User: The target is a polymerase nucleotidyl transferase domain-containing protein from Rhodospirillales: MNHGLTPSHITIIADVLAPFALQIERVGLFGSRATGTQKPGSDIDLVLYGPLTEAMVDRLWTRFTESLLPVSVDVVAYALIQWPALQRHIDSTMLPLLSQQDLIRLGQKAA
The starting design is this nanobody: QVQLVESGGGLVQAGGSLRLSCAASGSMSDAYSMGWYRQAPGKQREVVATSYYNGRTRYADSVKGRFTISRDNDKNTVDLQMNNLKPEDTADYYCRARDYEYDGYSLDYWGQGTQVTVSS

Modelled complex:
């Protein structure tokens, strides 16, 4: 499956997520990049699994806005989703992107 | 078939205000998110503000404190109040709505845009 993200994009994503690596059990893609229908300018839609709070998601949203990623990033925490249709979309389309171990390893390198 | 229709664009002097409005012109359930994007000539389209179904809002740093997004879930409309406008706010402004059907099928709608020009 080709999600269209470069190693550089994935490194930036891991860098942004690193402060919360211990709370993120895994990172997935949803939306067009998970289904392979993305265009070069398509958003990056990320779902995070684990015991994240809304405050952590708010901070991550700000960190993505400040990052060097060239496209918009939508970040959601699976445990906080209150919309069943979105949960079903994610359950049927999610493409794994980064494990917790990946975040810890890449976050140590970026530090 | 859903269409998003923007209104409220125009020419304004720096320091002025404009209010953009976006309405769905068809049948759509409560949208997951509605928001505003903009594109200046020769630049990439960028997010300006987004309002989510749970009341959460997001703003680009460049507009924080000056722009306010508001959403009416009953009417599926979203407005953008733009205060203290600057020449760098000059762009085409686009409404976007994202939704999900019961089975999880994603829907992504874009308006055709409304021009905002801020003169110095």
């Amino acid at each position: 499956m080709n999600h269209g993200l470069t190693p550089s994009h994935i490194t930036i994503i891991a860098d942004v997520l690193a402060p919360f690596a211990l709370q993120i059990e895994r990172v997935g893609l949803f939306g067009s990049r998970a289904t392979g229908t993305q265009k070069p300018g398509s958003d990056i839609d990320l779902v995070l699994y684990g015991p994240l709070t809304e405050a952590m998601v708010d901070r991550l949203w700000t960190r993505f806005t400040e990052s060097l990623l060239p496209v918009s990033v939508d970040v959601v925490a699976y445990a906080l989703i209150q919309w069943p249709a979105l949960q079903r979309h994610i359950d049927s389309t999610m493409l794994p992107l980064l494990s917790q171990q990946d975040l810890i390893r890449l976050g140590q390198k970026a530090a | 078939q859903v269409q998003l229709v923007e209104s409220g664009g125009g020419l304004v002097q720096a320091g002025g205000s404009l209010r953009l409005s976006c309405a769905a012109s068809g049948s759509m359930s409560d949208a997951y998110s509605m928001g505003w994007y903009r594109q200046a000539p020769g630049k990439q389209r960028e997010v300006v503000a987004t309002s989510y179904y749970n009341g959460r809002t997001r703003y680009a740093d460049s507009v924080k404190g000056r722009f306010t997004i508001s959403r009416d879930n009953d009417k599926n409309t979203v407005d953008l109040q733009m205060n203290n406008l600057k020449p760098e706010d000059t762009a085409d402004y686009y409404c976007r709505a994202r939704d999900y059907e019961y089975d999880g099928y994603s829907l992504d709608y874009w308006g055709q845009g409304t021009q905002v020009t801020v003169s110095s």
How does it sit?

Expert: Every structure here is computed, and every verdict on binding is a prediction from a modeled interface, not a measurement. Numbering is sequential along each chain, not by an antibody scheme.

In CDR1, Y32 rests on target W83 and L86. In CDR2, Y53 hydrogen-bonds to the target's Q82 backbone, Y52 and R58 lie against target W61, and R56 pairs with target E54 and D58. In CDR3, R96 forms a salt bridge with target D43, and R98 with target D45 and D74, while Y100 and Y102 cover the target helix around A85 to H89.

User: Take Y to W at position 32, Y to L at 53, D to V at 99 and E to D at 101. Better, worse or a tie?

Expert: Predicted far worse, with no reliable pose. Both replaced tyrosines lean on target W83 in the parent. Tryptophan may crowd that spot, and leucine cannot make the hydrogen bond to target Q82, but these swaps cannot be judged separately.

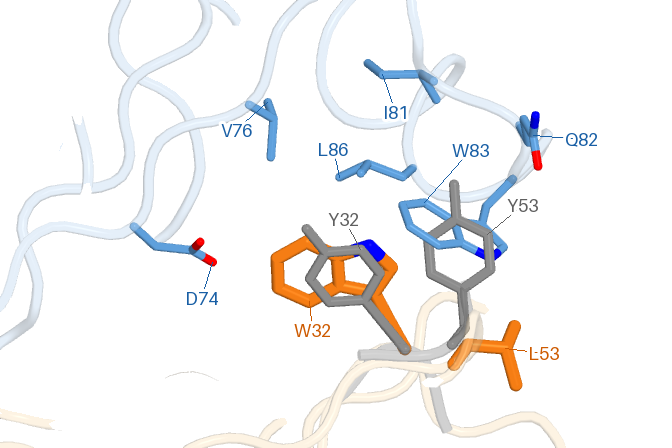
Y to W at 32 and Y to L at 53 near target Q82, W83 and L86, with old side chains gray, new ones orange and target residues blue. Throughout, dashed lines are the polar contacts of just the one model drawn; the text goes by what most predictions agree on, which may be fewer bonds.

User: Is Y to F at position 53, with R to L at 96 and S to G at 106, an improvement?

Expert: No, a large predicted step backward, and the placement is uncertain. The swaps remove the hydroxyl that reaches target Q82 and the charge that pairs with target D43. Binder S106 only grazes target H89.

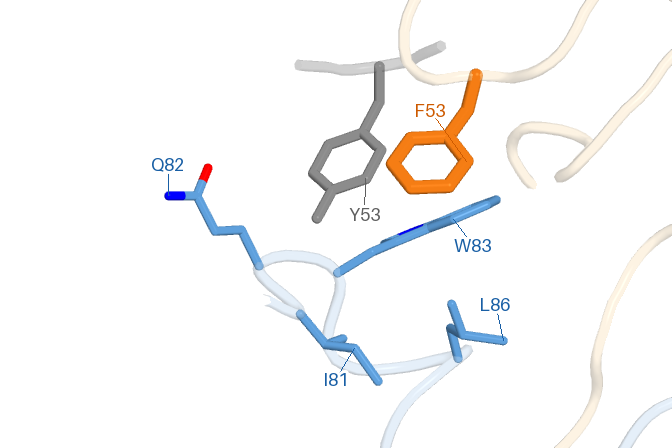
Y to F at 53 beside target Q82, W83 and L86.

User: Briefly, Y to D at position 53, R to K at 56 and Y to V at 102?

Expert: They impair predicted binding, and the pose shifts. Binder D53 still meets target W83 but loses the Q82 bond. K56 keeps target D58 but not E54, and V102 touches target R88 without the earlier backbone hydrogen bond.

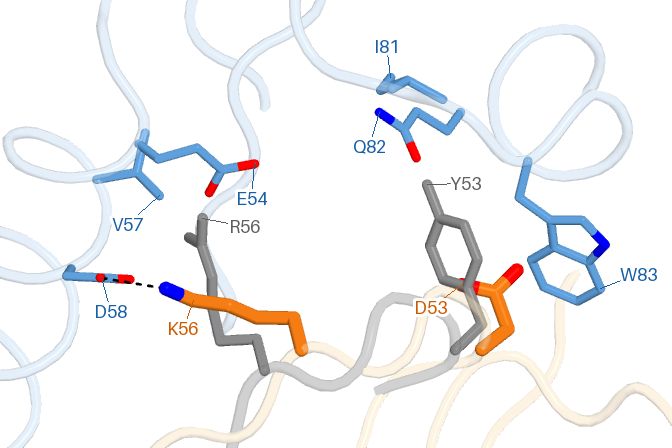
R to K at 56 and Y to D at 53, with target E54, D58, Q82 and W83.

User: How would you tag A to M at position 31 with Y to F at 59?

Expert: Better, by prediction, so this becomes the parent. The swapped residues explain little: M31 skims target W83 as alanine does, and F59 just reaches target T65. Elsewhere, binder R58 and D99 gain hydrogen bonds to target T65 and W83 respectively, while R98 loses target D74.

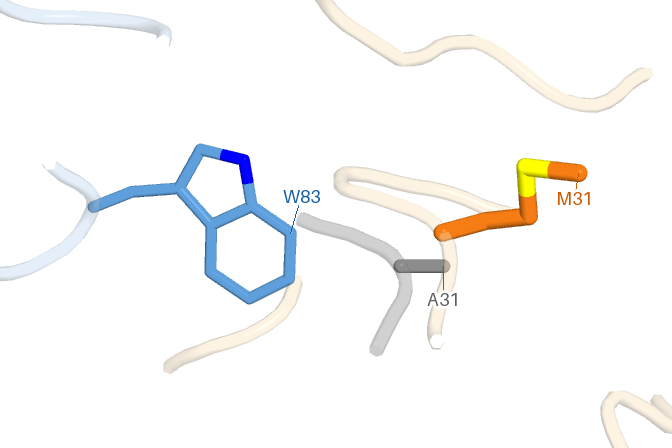
A to M at 31 near target W83.

User: Do Y to F at position 52, R to I at 58 and F to I at 59 improve on that?

Expert: No, predicted binding falls. F52 gives up tyrosine's packing on target W61 and D74, barely reaching W61. I58 stays on W61 but cannot hydrogen-bond to target T65, and I59 has no stable contact. CDR2 seems to lose grip.

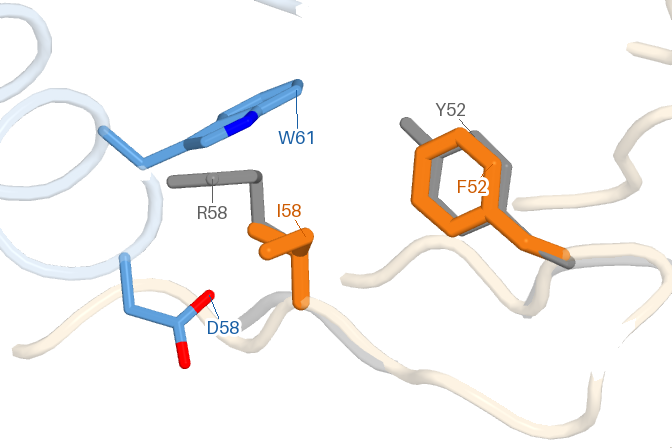
R to I at 58 and Y to F at 52 near target D58 and W61, with the old binder overlaid on the new pose.

User: What about Y to F at position 53, R to N at 96 and Y to F at 100?

Expert: They severely impair predicted binding, leaving no dependable pose. Both rings remain, including the one that lies on target A85, L86 and H89 in the parent. The missing hydroxyls may matter, as may the lost charge opposite target D43.

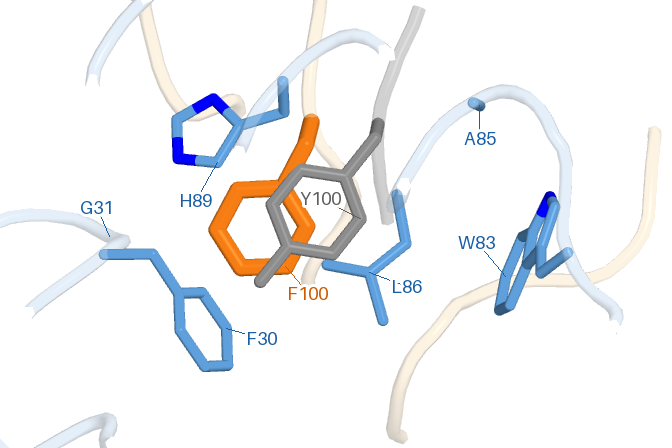
Y to F at 100 among target F30, A85, L86 and H89.

User: Your call on Y to R at position 53, R to N at 98 and Y to W at 100?

Expert: Predicted far worse, with no trustworthy placement. Neutral asparagine cannot replace the salt bridges from binder R98 to target D43 and D45, and tryptophan may be too bulky beside target L86 and H89.

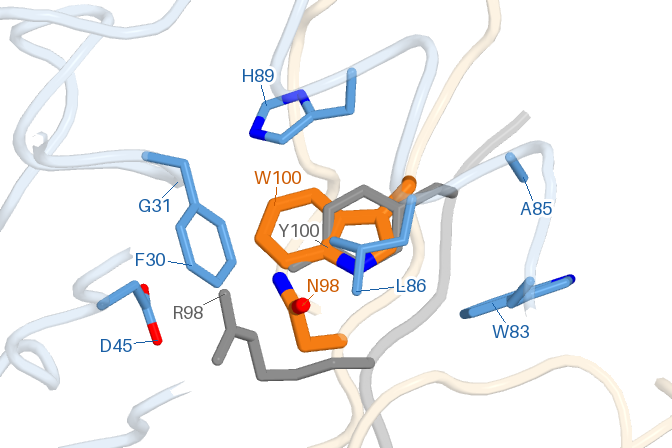
Y to W at 100 and R to N at 98, with target F30, D45, L86 and H89.

User: Is R to I at position 56, R to K at 98 and E to L at 101 a step forward?

Expert: Yes, a predicted improvement, and the new parent. The pose shifts. I56 trades arginine's salt bridges for packing on target E54, while binder R58 picks up target D58. K98 keeps target D43 and D45, so lysine appears sufficient there. Position 101, previously marginal, now hydrogen-bonds through its backbone to target H89.

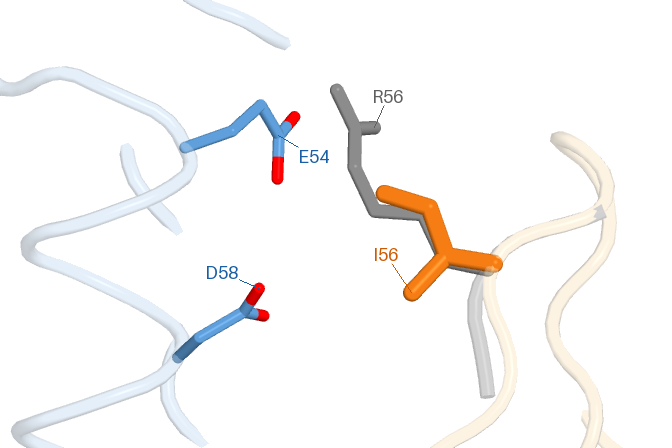
R to I at 56 beside target E54 and D58, with the old binder overlaid on the new pose.

User: In short, Y to T at position 53, R to N at 96 and L to R at 101?

Expert: No real effect on predicted binding, so the parent stays. The swapped positions lose their bonds to target Q82, D43 and H89, though T53 still touches target W83. Binder Y37 gains a hydrogen bond to D43, perhaps compensating. Neither Y53 nor R96 looks indispensable in this setting.

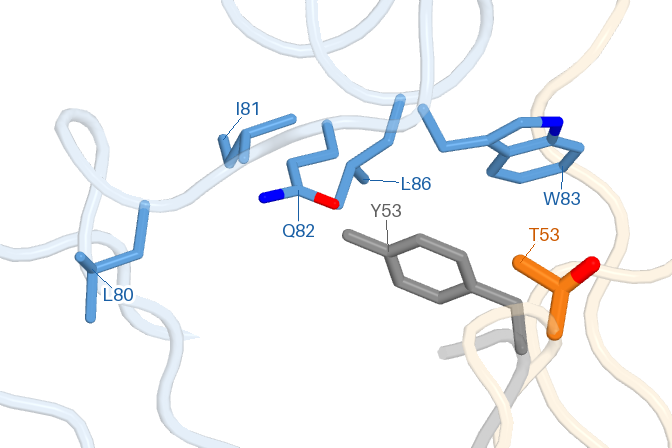
Y to T at 53 near target Q82, W83 and L86.

User: Where does Y to I at position 32 with Y to W at 102 land?

Expert: Far worse in the prediction, without a credible pose. The parent's Y32 hydrogen-bonds to target D74 and packs against W83 and L86, a double role isoleucine cannot fill. Tryptophan might also fit poorly against target A85 and R88.

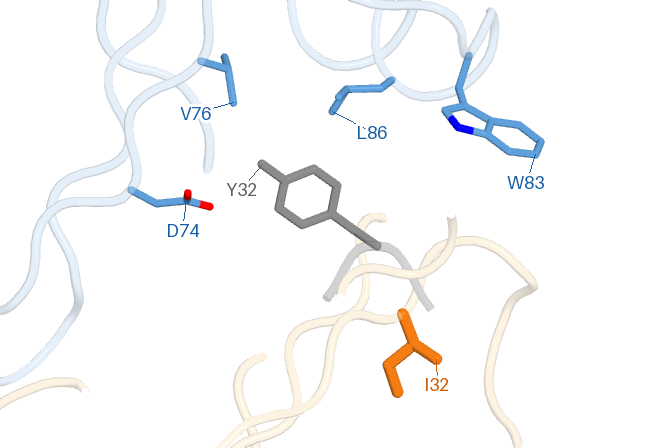
Y to I at 32 among target D74, V76, W83 and L86.

User: Does R to K at position 58, K to G at 98 and L to I at 101 beat the parent?

Expert: No, it is a large predicted setback with no settled pose. Glycine removes the charge facing target D43 and D45. Lysine at 58 stays positive, but may not match arginine's flat end group at lying on target W61 while reaching E54 and D58.

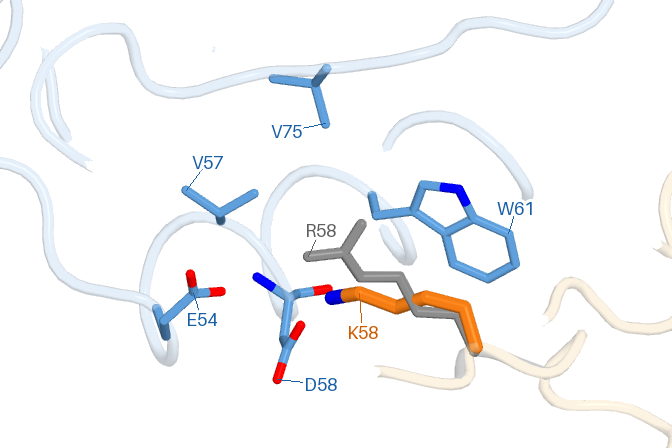
R to K at 58 near target E54, D58 and W61, with the variant overlaid on the earlier design's pose.

User: What do F to Y at position 59, D to R at 99 and Y to G at 105 do to binding?

Expert: Little, by prediction, and the parent is kept. These positions only brush target W61, W83 and H89 respectively, and R99 loses even that. Such peripheral sites seem to tolerate a reversed charge or a missing ring.

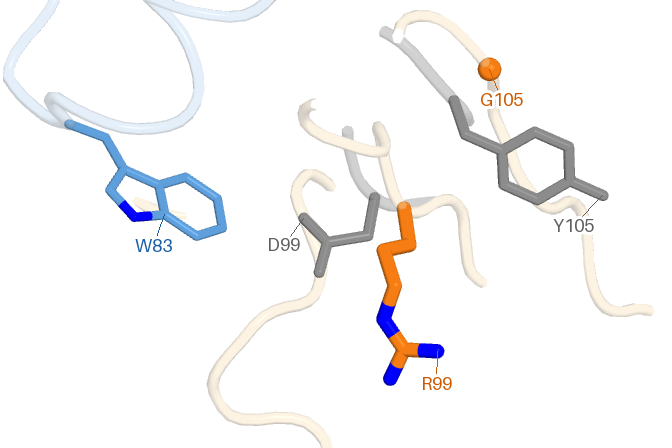
Y to G at 105 and D to R at 99, with target W83.

User: Your tag for S to A at position 29, Y to E at 102 and Y to L at 105?

Expert: Predicted better, and this design becomes the parent. E102 keeps contact with target A85 and replaces packing on target R88 with a salt bridge, a natural charge match. A29 makes no lasting contact and L105 remains marginal. Glutamate is the plausible contributor, though binder K98 also gains target D74.

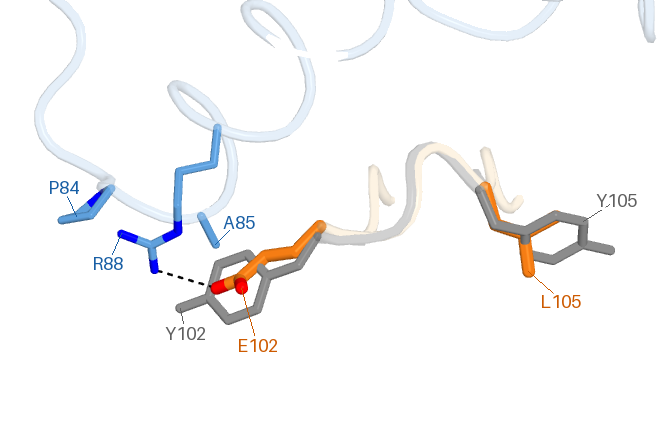
Y to E at 102 and Y to L at 105, with target P84, A85 and R88.

User: Are Y to N at position 52 and Y to M at 100 an improvement?

Expert: No, predicted binding drops sharply. N52 loses the hydrogen bond to target W61. M100 still packs on target F30, G31, L86 and H89, but lacks the hydroxyl that bonds to target D45, suggesting that filling the pocket is only part of the job.

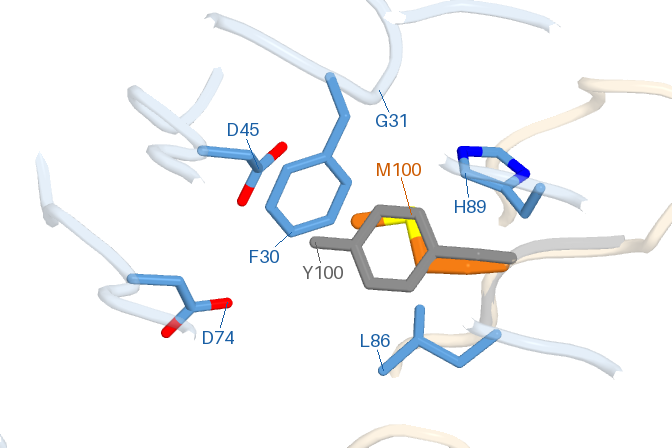
Y to M at 100 among target F30, G31, D45, L86 and H89.

User: Briefly, I to L at position 56, R to I at 58 and L to G at 101?

Expert: They greatly impair predicted binding. L56 meets target E54 much as isoleucine does. The likelier costs are I58, which touches target D58 and W61 but forms no salt bridges, and G101, which loses the backbone bond to target H89.

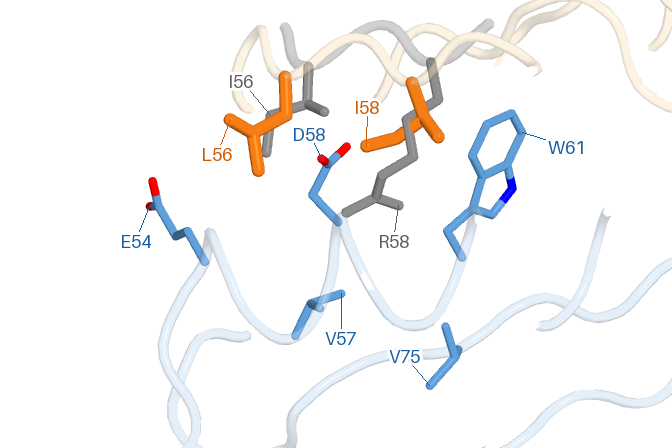
R to I at 58 and I to L at 56, with target E54, D58 and W61.

User: Better, worse or level for R to G at position 96, K to A at 98 and L to I at 101?

Expert: Predicted far worse, with no convincing pose. Target D43, D45 and D74 lose their positive partners. Since an earlier design ties without R96, the loss of K98 is the stronger suspect.

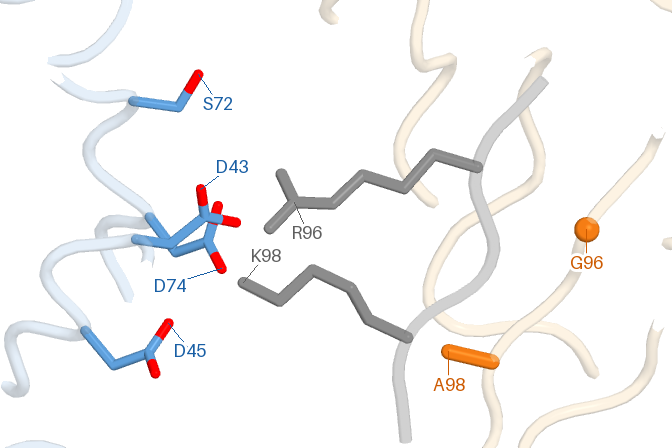
K to A at 98 and R to G at 96 facing target D43, D45 and D74.

User: Do M to V at position 34, T to P at 50, D to E at 99 and L to F at 107 improve things?

Expert: Yes, predicted binding improves, making this the parent. Proline's nonpolar ring packs on target W61, where threonine has no regular contact. The other new side chains stay off the target, so any effect of theirs is probably indirect. Binder Y32 gains target V76 but loses its hydrogen bond to D74.

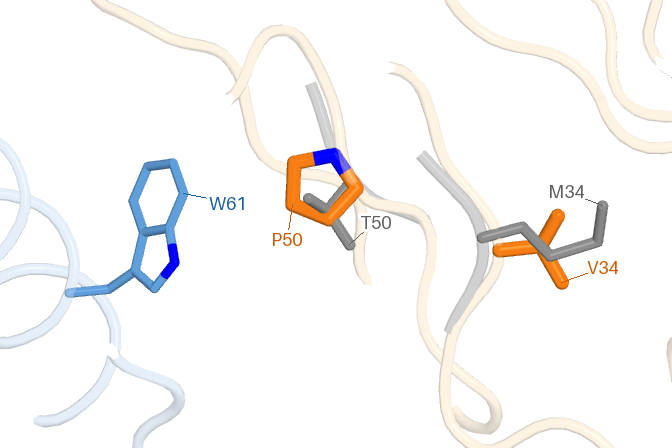
T to P at 50 and M to V at 34, with target W61.

User: And the effect of R to S at position 58 with E to G at 102?

Expert: They badly impair predicted binding, and no clear pose emerges. The swaps remove the salt bridges to target D58 and R88, and serine is probably too short to cover target W61.

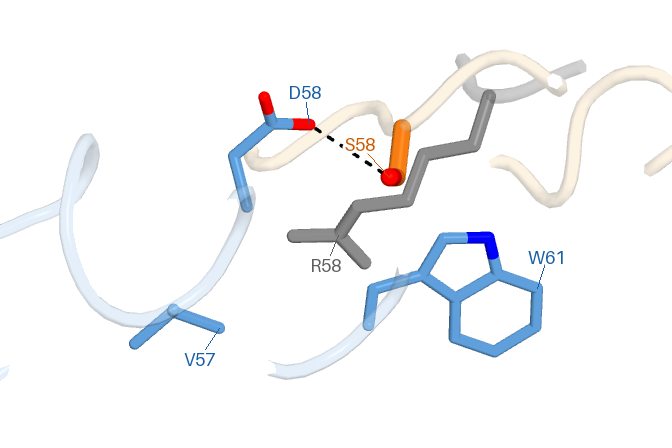
R to S at 58 near target V57, D58 and W61.

User: Which design is best overall?

Expert: The one that introduces P50, which is predicted to bind far better than the start, with a confidently modeled interface: QVQLVESGGGLVQAGGSLRLSCAASGSMADMYSVGWYRQAPGKQREVVAPSYYNGITRFADSVKGRFTISRDNDKNTVDLQMNNLKPEDTADYYCRAKEYLEDGLSFDYWGQGTQVTVSS

It carries A29, M31, V34, P50, I56, F59, K98, E99, L101, E102, L105 and F107.

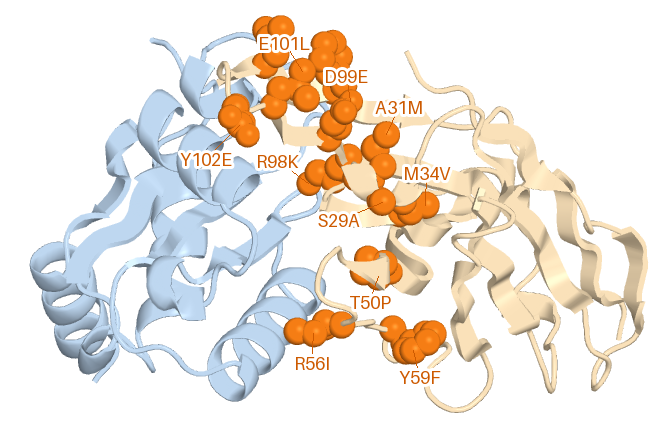
The final complex, with the target pale blue, the binder pale orange and side chains that differ from the start as orange spheres.

User: What does this target want from a binder?

Expert: Swaps always come in groups, so each lesson is an inference. The predictions favor lysine or arginine at binder position 98, facing target D43, D45 and D74, with R96 as more dispensable support. They favor tyrosine at 100, packing among target F30, L86 and H89 while bonding to D45, and at 32, against target D74, V76 and L86.

Around target W61, they favor binder V47, P50, Y52 and R58, whose charge also meets target D58. Binder Y53 suits target Q82 and W83, though threonine can pass. Glutamate at 102 complements target R88, and L101 offers its backbone to target H89.

Avoid removing the charge at 98, replacing R58, or exchanging the tyrosines at 32, 52 and 100, even for other aromatics: every design that does so is predicted to bind worse. Peripheral positions such as 99 and 105 leave more room to vary.